Q: What surface of the target does the binder cover?

A: On this haem-NO-binding protein from Haladaptatus, the nanobody covers a helical stretch, a proline-containing loop and neighbouring strands, a surface rich in acidic side chains. All structures and outcomes here are computed, not measured.

Q: Here is the target: MAQMATAGAEVKGDSLSSLVEGVSRLSDAYRKRVIDVLDSHGIPEPQPGEWYSLEGAINALDELVDVIGPRTVKTIGKEIPETVEWPPAIDNVEAALTALDDVYQMHHRGDVGYYEFEKTGETSGRMVCETPYPASMDQGIVEGIVKKFNNSGAFVQVEEDEAAAERTFEVSW

And here is the starting nanobody: QLQLVESGGGLVQAGGSMRLSCAASRNIGSMSVGWHRQAPGKQRELVAKIYDDKTRYADSVKGRFTISRDNTKNTVYLQMNSLKVEDTAVYYCAAFSFEEFQYYWGQGTQVTVSS

The predicted pose of the binder on its target:
């Protein structure tokens, strides 16, 4: 996943702004760190409506994992669904996980991978994350989606299936 | 405003083939377009999706179903081969408009696969 070719691919500034806004919900110090790392990789201040190098963004995020650790990056990922705009009809966990790829593709250009959700039970499923993004961030995003849309109060559980050929998370809610 | 109208459903014997069509009231070439299905007593699930030239399929239909589109006719197709009784469902066409940030749904067409 992290080795997917991203040359020529782009990410929309709206997505990067949602990342920065998401981390701001946790800590002003982490927000400053994220901004500084993005800047050092050619993304000094992501602007809505503008397009940026995906390779630059991924290199920044990989550096971020090295600097603050995968657990913190997962926590940052968990805040992103709260700052991302969702289509109006999306109001439950299954719908949101199914829509994630459409929202992802809206904010990316080129050979950028995908998300794929498969339901395995009434309140469980598998999310394949074939993206160039760090695994810890993908896990956080999936956890954050479930947390945002889970109206039943049931346990939220997201665990990586390390036996799977592709990056895959087992999800229950 | 976008209208989607499905056609081509009906009764077919297991092992048979069927092609569904989804006619759109305007150009859908820039949209993510897909087929979903809902079997009795189950929730709706994504079956196949096409955006740009990229296609994706549910595991249960890979190798048997093919999604395609004809942008000159504003139409999306689902070719269903080697049909199984488990494929019995109402099939819905759906489109996600990136420009409008909105999903559109058809009214559905029934597919019944008999043994």
């Amino acid at each position: 996943m992290a080795q997917m070719a991203t040359a020529g691919a782009e990410v929309k500034g709206d997505s990067l702004s949602s990342l920065v806004e998401g981390v701001s919900r946790l800590s002003d110090a982490y927000r400053k760190r994220v901004i500084d790392v993005l800047d050092s990789h050619g993304i000094p201040e992501p602007q809505p409506g503008e397009w940026y190098s995906l390779e630059g963004a991924i290199n920044a995020l990989d550096e971020l994992v090295d600097v603050i650790g995968p657990r913190t990056v997962k926590t940052i990922g968990k805040e992103i669904p709260e700052t991302v705009e969702w289509p109006p009809a999306i109001d439950n966990v299954e719908a949101a996980l199914t829509a994630l790829d459409d929202v992802y593709q809206m904010h990316h250009r080129g050979d950028v991978g995908y998300y794929e959700f498969e339901k395995t039970g009434e309140t469980s499923g598998r999310m394949v994350c074939e993206t160039p993004y760090p695994a810890s961030m993908d896990q956080g995003i999936v956890e954050g989606i479930v947390k945002k849309f889970n109206n039943s109060g049931a346990f939220v559980q997201v665990e990586e299936d390390e036996a799977a050929a592709e990056r895959t998370f087992e999800v229950s809610w | 405003q976008l209208q989607l109208v499905e056609s081509g459903g009906g009764l077919v014997q297991a092992g048979g083939s069927m092609r569904l069509s989804c006619a759109a009231s305007r150009n859908i070439g820039s949209m993510s377009v897909g087929w979903h299905r809902q079997a009795p007593g189950k929730q709706r699930e994504l079956v196949a999706k096409i955006y740009d030239d990229k296609t994706r399929y549910a595991d249960s239909v890979k190798g048997r179903f093919t999604i395609s589109r004809d942008n000159t006719k504003n139409t999306v197709y689902l070719q269903m081969n080697s049909l199984k009784v488990e494929d019995t469902a109402v099939y819905y066409c759906a489109a996600f408009s990136f420009e409008e940030f909105q999903y559109y749904w058809g009214q559905g067409t029934q597919v019944t696969v008999s043994s």

How are positions numbered and trials compared?

A: Numbering runs sequentially along each chain, without an antibody scheme. Each trial makes a substitution in the binder and is compared with the parent sequence, the best design so far.

Q: What does p.Phe96His do in CDR3?

A: It is expected to hurt badly. Phe96 rests against target Pro87 and Asp102, whereas histidine leaves no reliably modelled complex. A smaller, more polar ring may be a poor partner for proline's hydrocarbon surface.

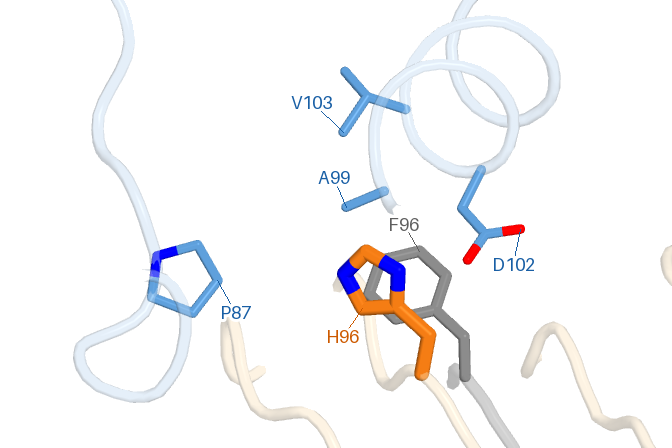
The p.Phe96His site, with the old side chain gray, the new one orange, and target Pro87, Ala99, Asp102 and Val103 blue. The close-ups each come from a single predicted structure, whose polar contacts are dashed; only those that persist from model to model count as bonds in the text.

Q: And p.Lys49Tyr, in CDR2?

A: This is also expected to hurt greatly. Lys49 forms salt bridges with target Asp101 and Asp102. With tyrosine the binder's placement becomes uncertain, plausibly because those acids lose their positive partner.

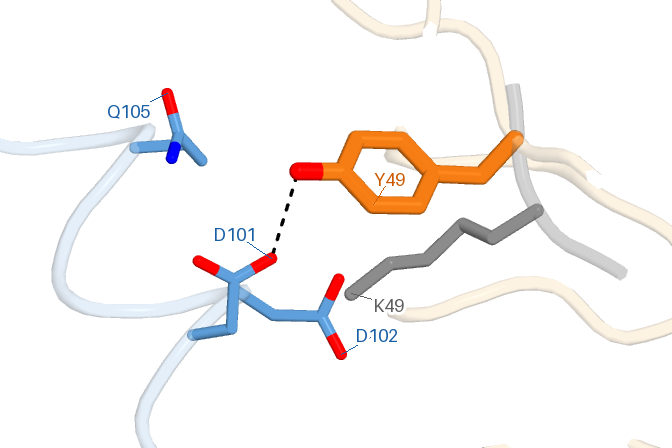
The p.Lys49Tyr site with target Asp101, Asp102 and Gln105.

Q: What about p.Tyr51Arg in the same loop?

A: It is expected to help, and it enters the parent sequence. Like tyrosine, arginine lies against target Gln105 and hydrogen-bonds to it. Elsewhere, binder Tyr103 gains contact with target Ile90, while binder Arg56 loses its salt bridge to target Glu116. Positive charge may suit this acidic neighbourhood, but the direct contacts don't explain the gain.

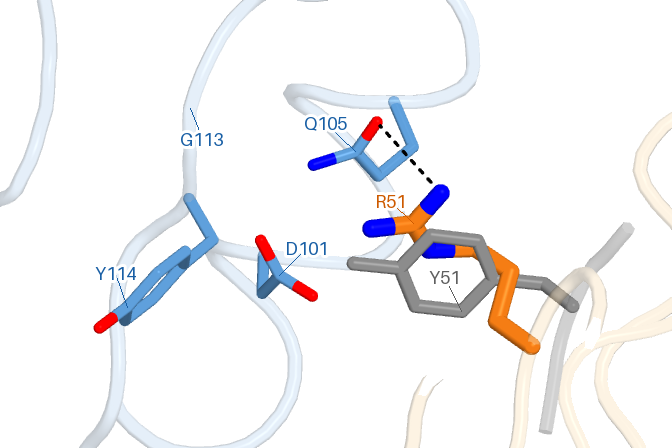
The p.Tyr51Arg site with target Asp101, Gln105, Gly113 and Tyr114.

Q: How does p.Arg51Phe fare?

A: Phenylalanine is expected to hurt severely. Arg51 hydrogen-bonds to target Gln105, which phenylalanine's side chain cannot do, and no dependable arrangement emerges. Since tyrosine is tolerated and differs only by a hydroxyl, a polar group seems important here.

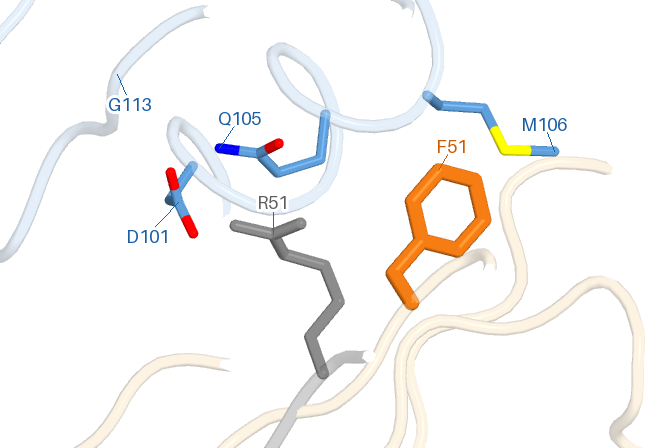
The p.Arg51Phe site with target Asp101, Gln105, Met106 and Gly113.

Q: Back in CDR3, what comes of p.Phe96Val?

A: It is expected to hurt a great deal. The ring's packing against target Pro87 and Asp102 gives way to an uncertain complex. Taken with histidine, short, branched valine suggests that this position needs both size and nonpolar character.

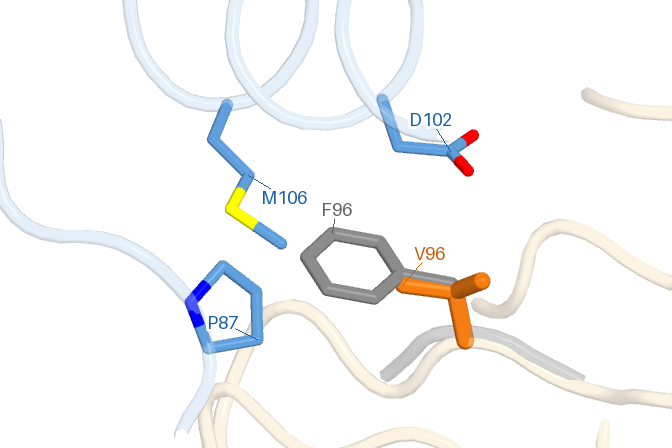
The p.Phe96Val site with target Pro87, Asp102 and Met106.

Q: And p.Phe101Leu, further along that loop?

A: This substitution is expected to hurt sharply. Phe101 spreads across target Glu85, Trp86, Pro87 and Met106, but the leucine variant cannot be placed with confidence. Leucine is hydrophobic too, so the broad, flat ring is probably what matters.

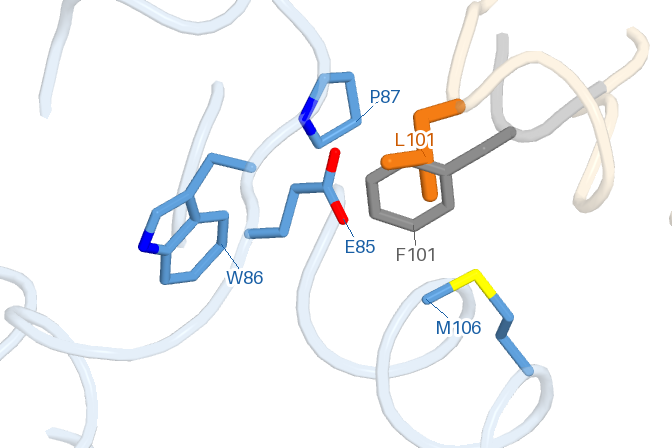
The p.Phe101Leu site with target Glu85, Trp86, Pro87 and Met106.

Q: What happens with p.Ser32Met in CDR1?

A: Methionine is expected to hurt badly. It trades serine's hydrogen bond to target Asp102 for packing against target Gln105. Binder Arg51 shifts from its former Gln105 contacts to a bond with that residue's backbone, and binder Leu46 leaves target Thr98. New polar contacts from binder Lys54 and Arg56 don't compensate. The longer side chain may crowd its neighbours.

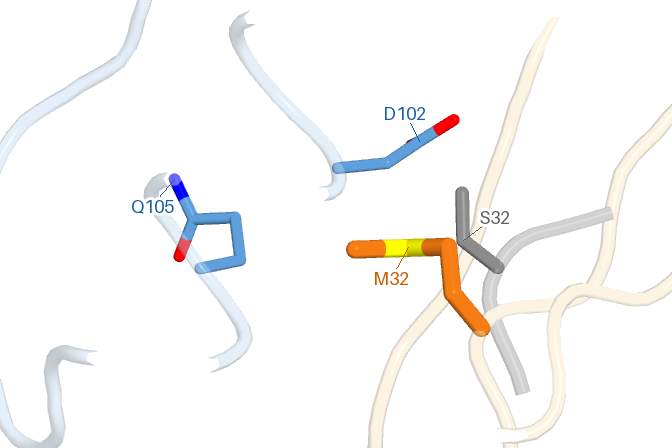
The p.Ser32Met site with target Asp102 and Gln105.

Q: How about p.Lys49Asn?

A: It is expected to hurt greatly. Lysine's salt bridges to target Asp101 and Asp102 are impossible for asparagine, and the modelled complex is unreliable. With both a large and a small neutral replacement faring poorly, charge looks like the requirement, perhaps along with reach.

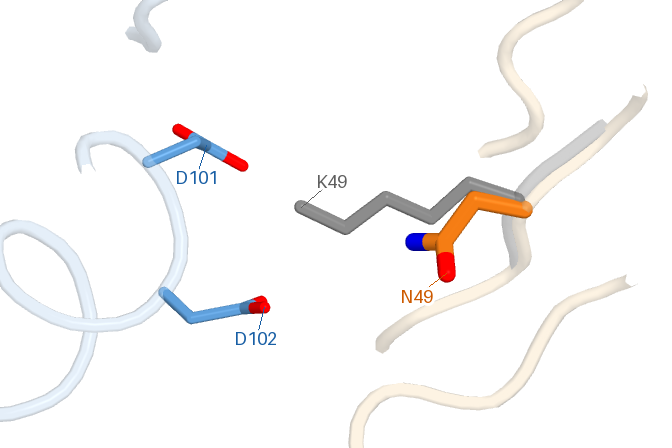
The p.Lys49Asn variant laid onto the earlier design's pose, with target Asp101 and Asp102.

Q: And p.Ser32Thr?

A: Threonine is expected to hurt, though less than methionine. It keeps a hydroxyl, yet only grazes target Asp102, where serine makes a hydrogen bond. Its extra methyl may prevent the necessary orientation.

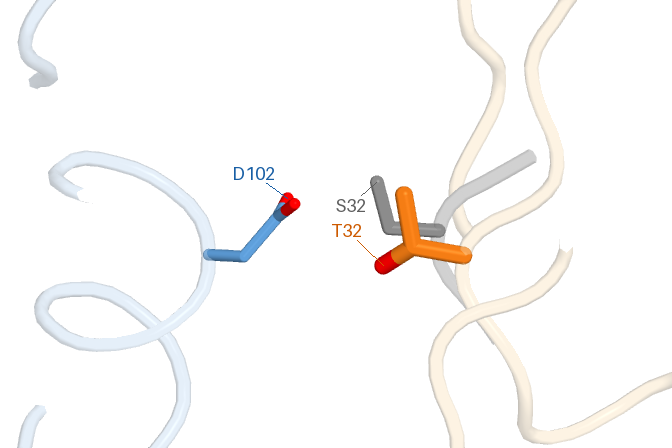
The p.Ser32Thr site with target Asp102.

Q: What does p.Arg56Met do in CDR2?

A: It is expected to help, and it joins Arg51 in the parent sequence. Arg56 leans on target Tyr114, while methionine lies against target Glu116. Binder Arg51 swaps its hydrogen bond to target Gln105 for a salt bridge with Asp101. Binder Lys54 meets target Tyr114, and binder Lys62 pairs with target Glu118 as binder Asp59 loses its packing and backbone hydrogen bond there. Arg56 has no salt bridge by this stage, so a flexible, neutral chain may cost little while letting other charges pair better.

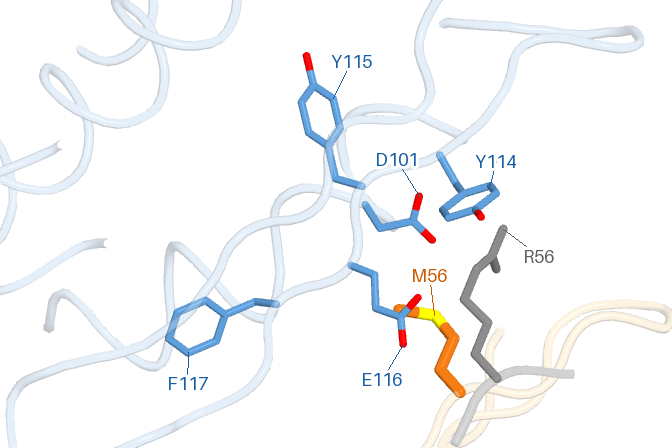
The p.Arg56Met site with target Asp101, Tyr114, Tyr115, Glu116 and Phe117.

Q: From that parent sequence, what about p.Arg51His?

A: It is expected to make little difference, so arginine stays. Histidine keeps the packing against target Gln105 but lacks the salt bridge to Asp101. At target Glu118, binder Asp59 regains its backbone bond and binder Lys62 loses its bridge. This fits a need for polarity at position 51 more than a strict need for charge.

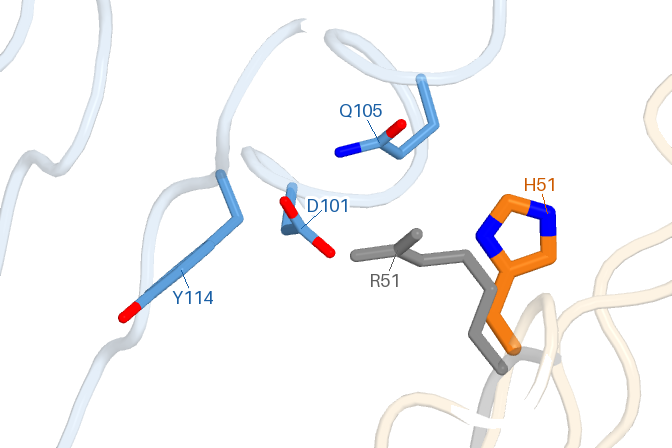
The p.Arg51His site with target Asp101, Gln105 and Tyr114.

Q: And p.Met31Asp in CDR1?

A: That is expected neither to help nor to hurt, and it isn't kept. Neither side chain makes lasting contact with the target, which may explain the tolerance. Elsewhere, contacts from binder Asp59 replace the bridge from binder Lys62 to target Glu118.

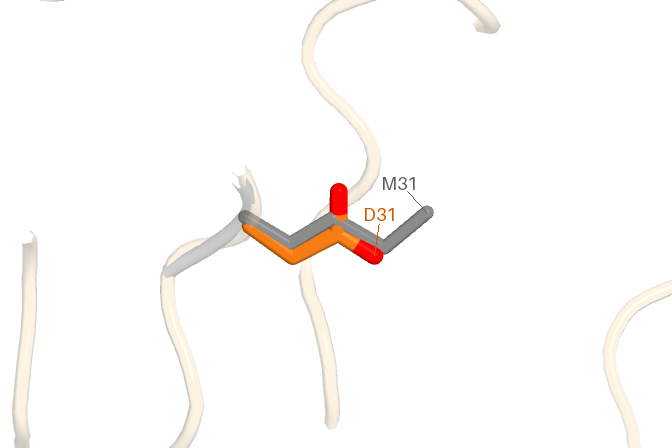
The p.Met31Asp site, with no target residue close enough to draw.

Q: How does p.Phe98Tyr fare in CDR3?

A: No real change is expected, and the parent sequence stands. Both rings sit against target Asp102, Gln105 and Met106, and the added hydroxyl finds no new partner.

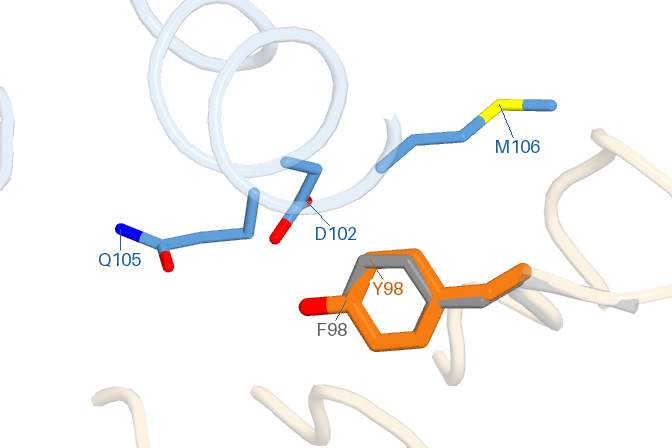
The p.Phe98Tyr site with target Asp102, Gln105 and Met106.

Q: What about removing that side chain, with p.Phe98Gly?

A: This too is expected to be roughly neutral, and it isn't carried forward. Glycine gives up the ring's packing and merely brushes target Met106. Binder Phe96 now reaches Met106, which may compensate. A residue can look well packed and still be dispensable.

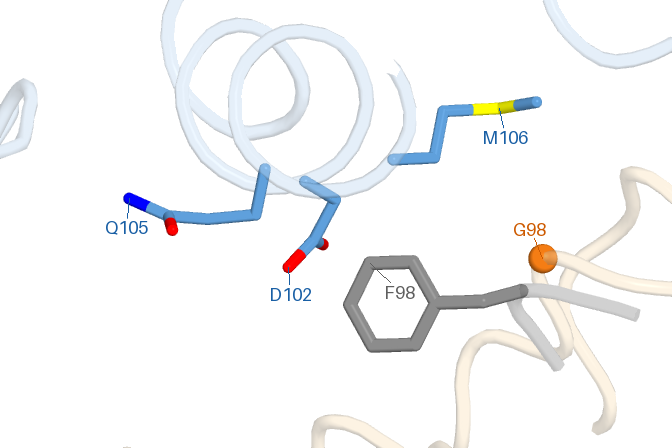
The p.Phe98Gly site with target Asp102, Gln105 and Met106.

Q: And p.Tyr103Met, also in CDR3?

A: It is expected to hurt severely. Tyr103 nestles against target Pro87, Ala99 and Asp102 and hydrogen-bonds to that aspartate. Methionine yields no trustworthy complex. It removes ring and hydroxyl together, so this trial cannot separate their contributions.

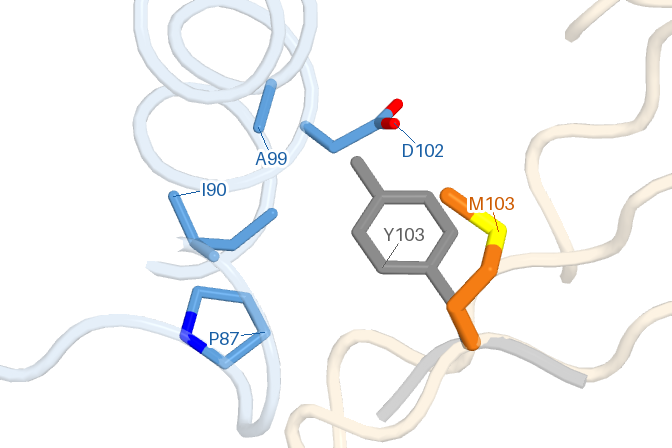
The p.Tyr103Met variant laid onto the earlier design's pose, with target Pro87, Ile90, Ala99 and Asp102.

Q: What comes of p.Tyr57Asp in CDR2?

A: It is expected to leave things much as they are, so tyrosine stays. Tyr57 only skims target Glu116 and Glu118, and aspartate makes no persistent contact, so there is probably little to lose. Binder Asp59 again gains contacts at target Glu118 as binder Lys62 lets go.

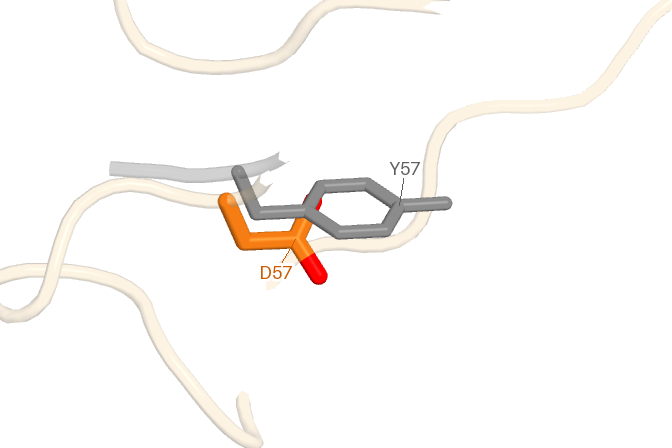
The p.Tyr57Asp site, with no target residue near enough to show.

Q: Which design is best overall?

A: The one carrying p.Tyr51Arg and p.Arg56Met. It is predicted to be far better than the start, with a confidently modelled interface.

Its sequence is: QLQLVESGGGLVQAGGSMRLSCAASRNIGSMSVGWHRQAPGKQRELVAKIRDDKTMYADSVKGRFTISRDNTKNTVYLQMNSLKVEDTAVYYCAAFSFEEFQYYWGQGTQVTVSS

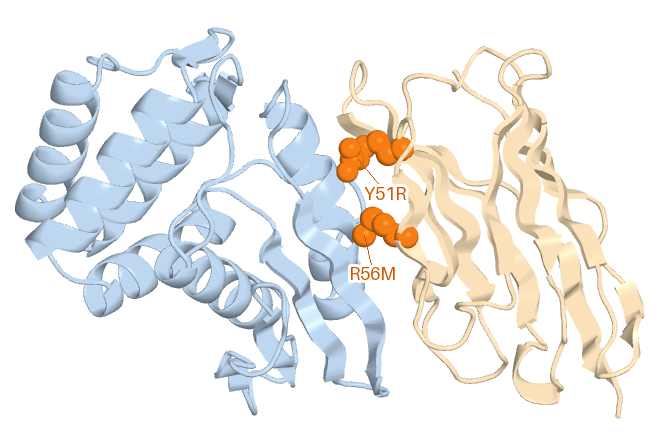
The whole final complex, with the target pale blue, the binder pale orange, and the side chains from p.Tyr51Arg and p.Arg56Met as orange spheres.

Q: So what does this target want from a binder?

A: The predictions favor large aromatic side chains around target Pro87, supplied by binder Phe96, Phe101 and Tyr103. Beside them, target Asp101 and Asp102 are best served by the positive charge of binder Lys49, with small Ser32 and the hydroxyl-bearing Tyr103 hydrogen-bonding to Asp102.

At binder position 51, next to target Gln105, they favor a side chain with a polar group: arginine does better than tyrosine, and histidine about matches arginine. At position 56, facing the target's strands, methionine is preferred to arginine, so positive charge is not an advantage everywhere on this acidic surface. Binder positions 31, 57 and 98 tolerate the substitutions tried.

The predictions argue against neutralizing Lys49, enlarging Ser32, putting a wholly nonpolar ring at 51, or replacing the rings at 96, 101 and 103 with smaller or nonaromatic side chains.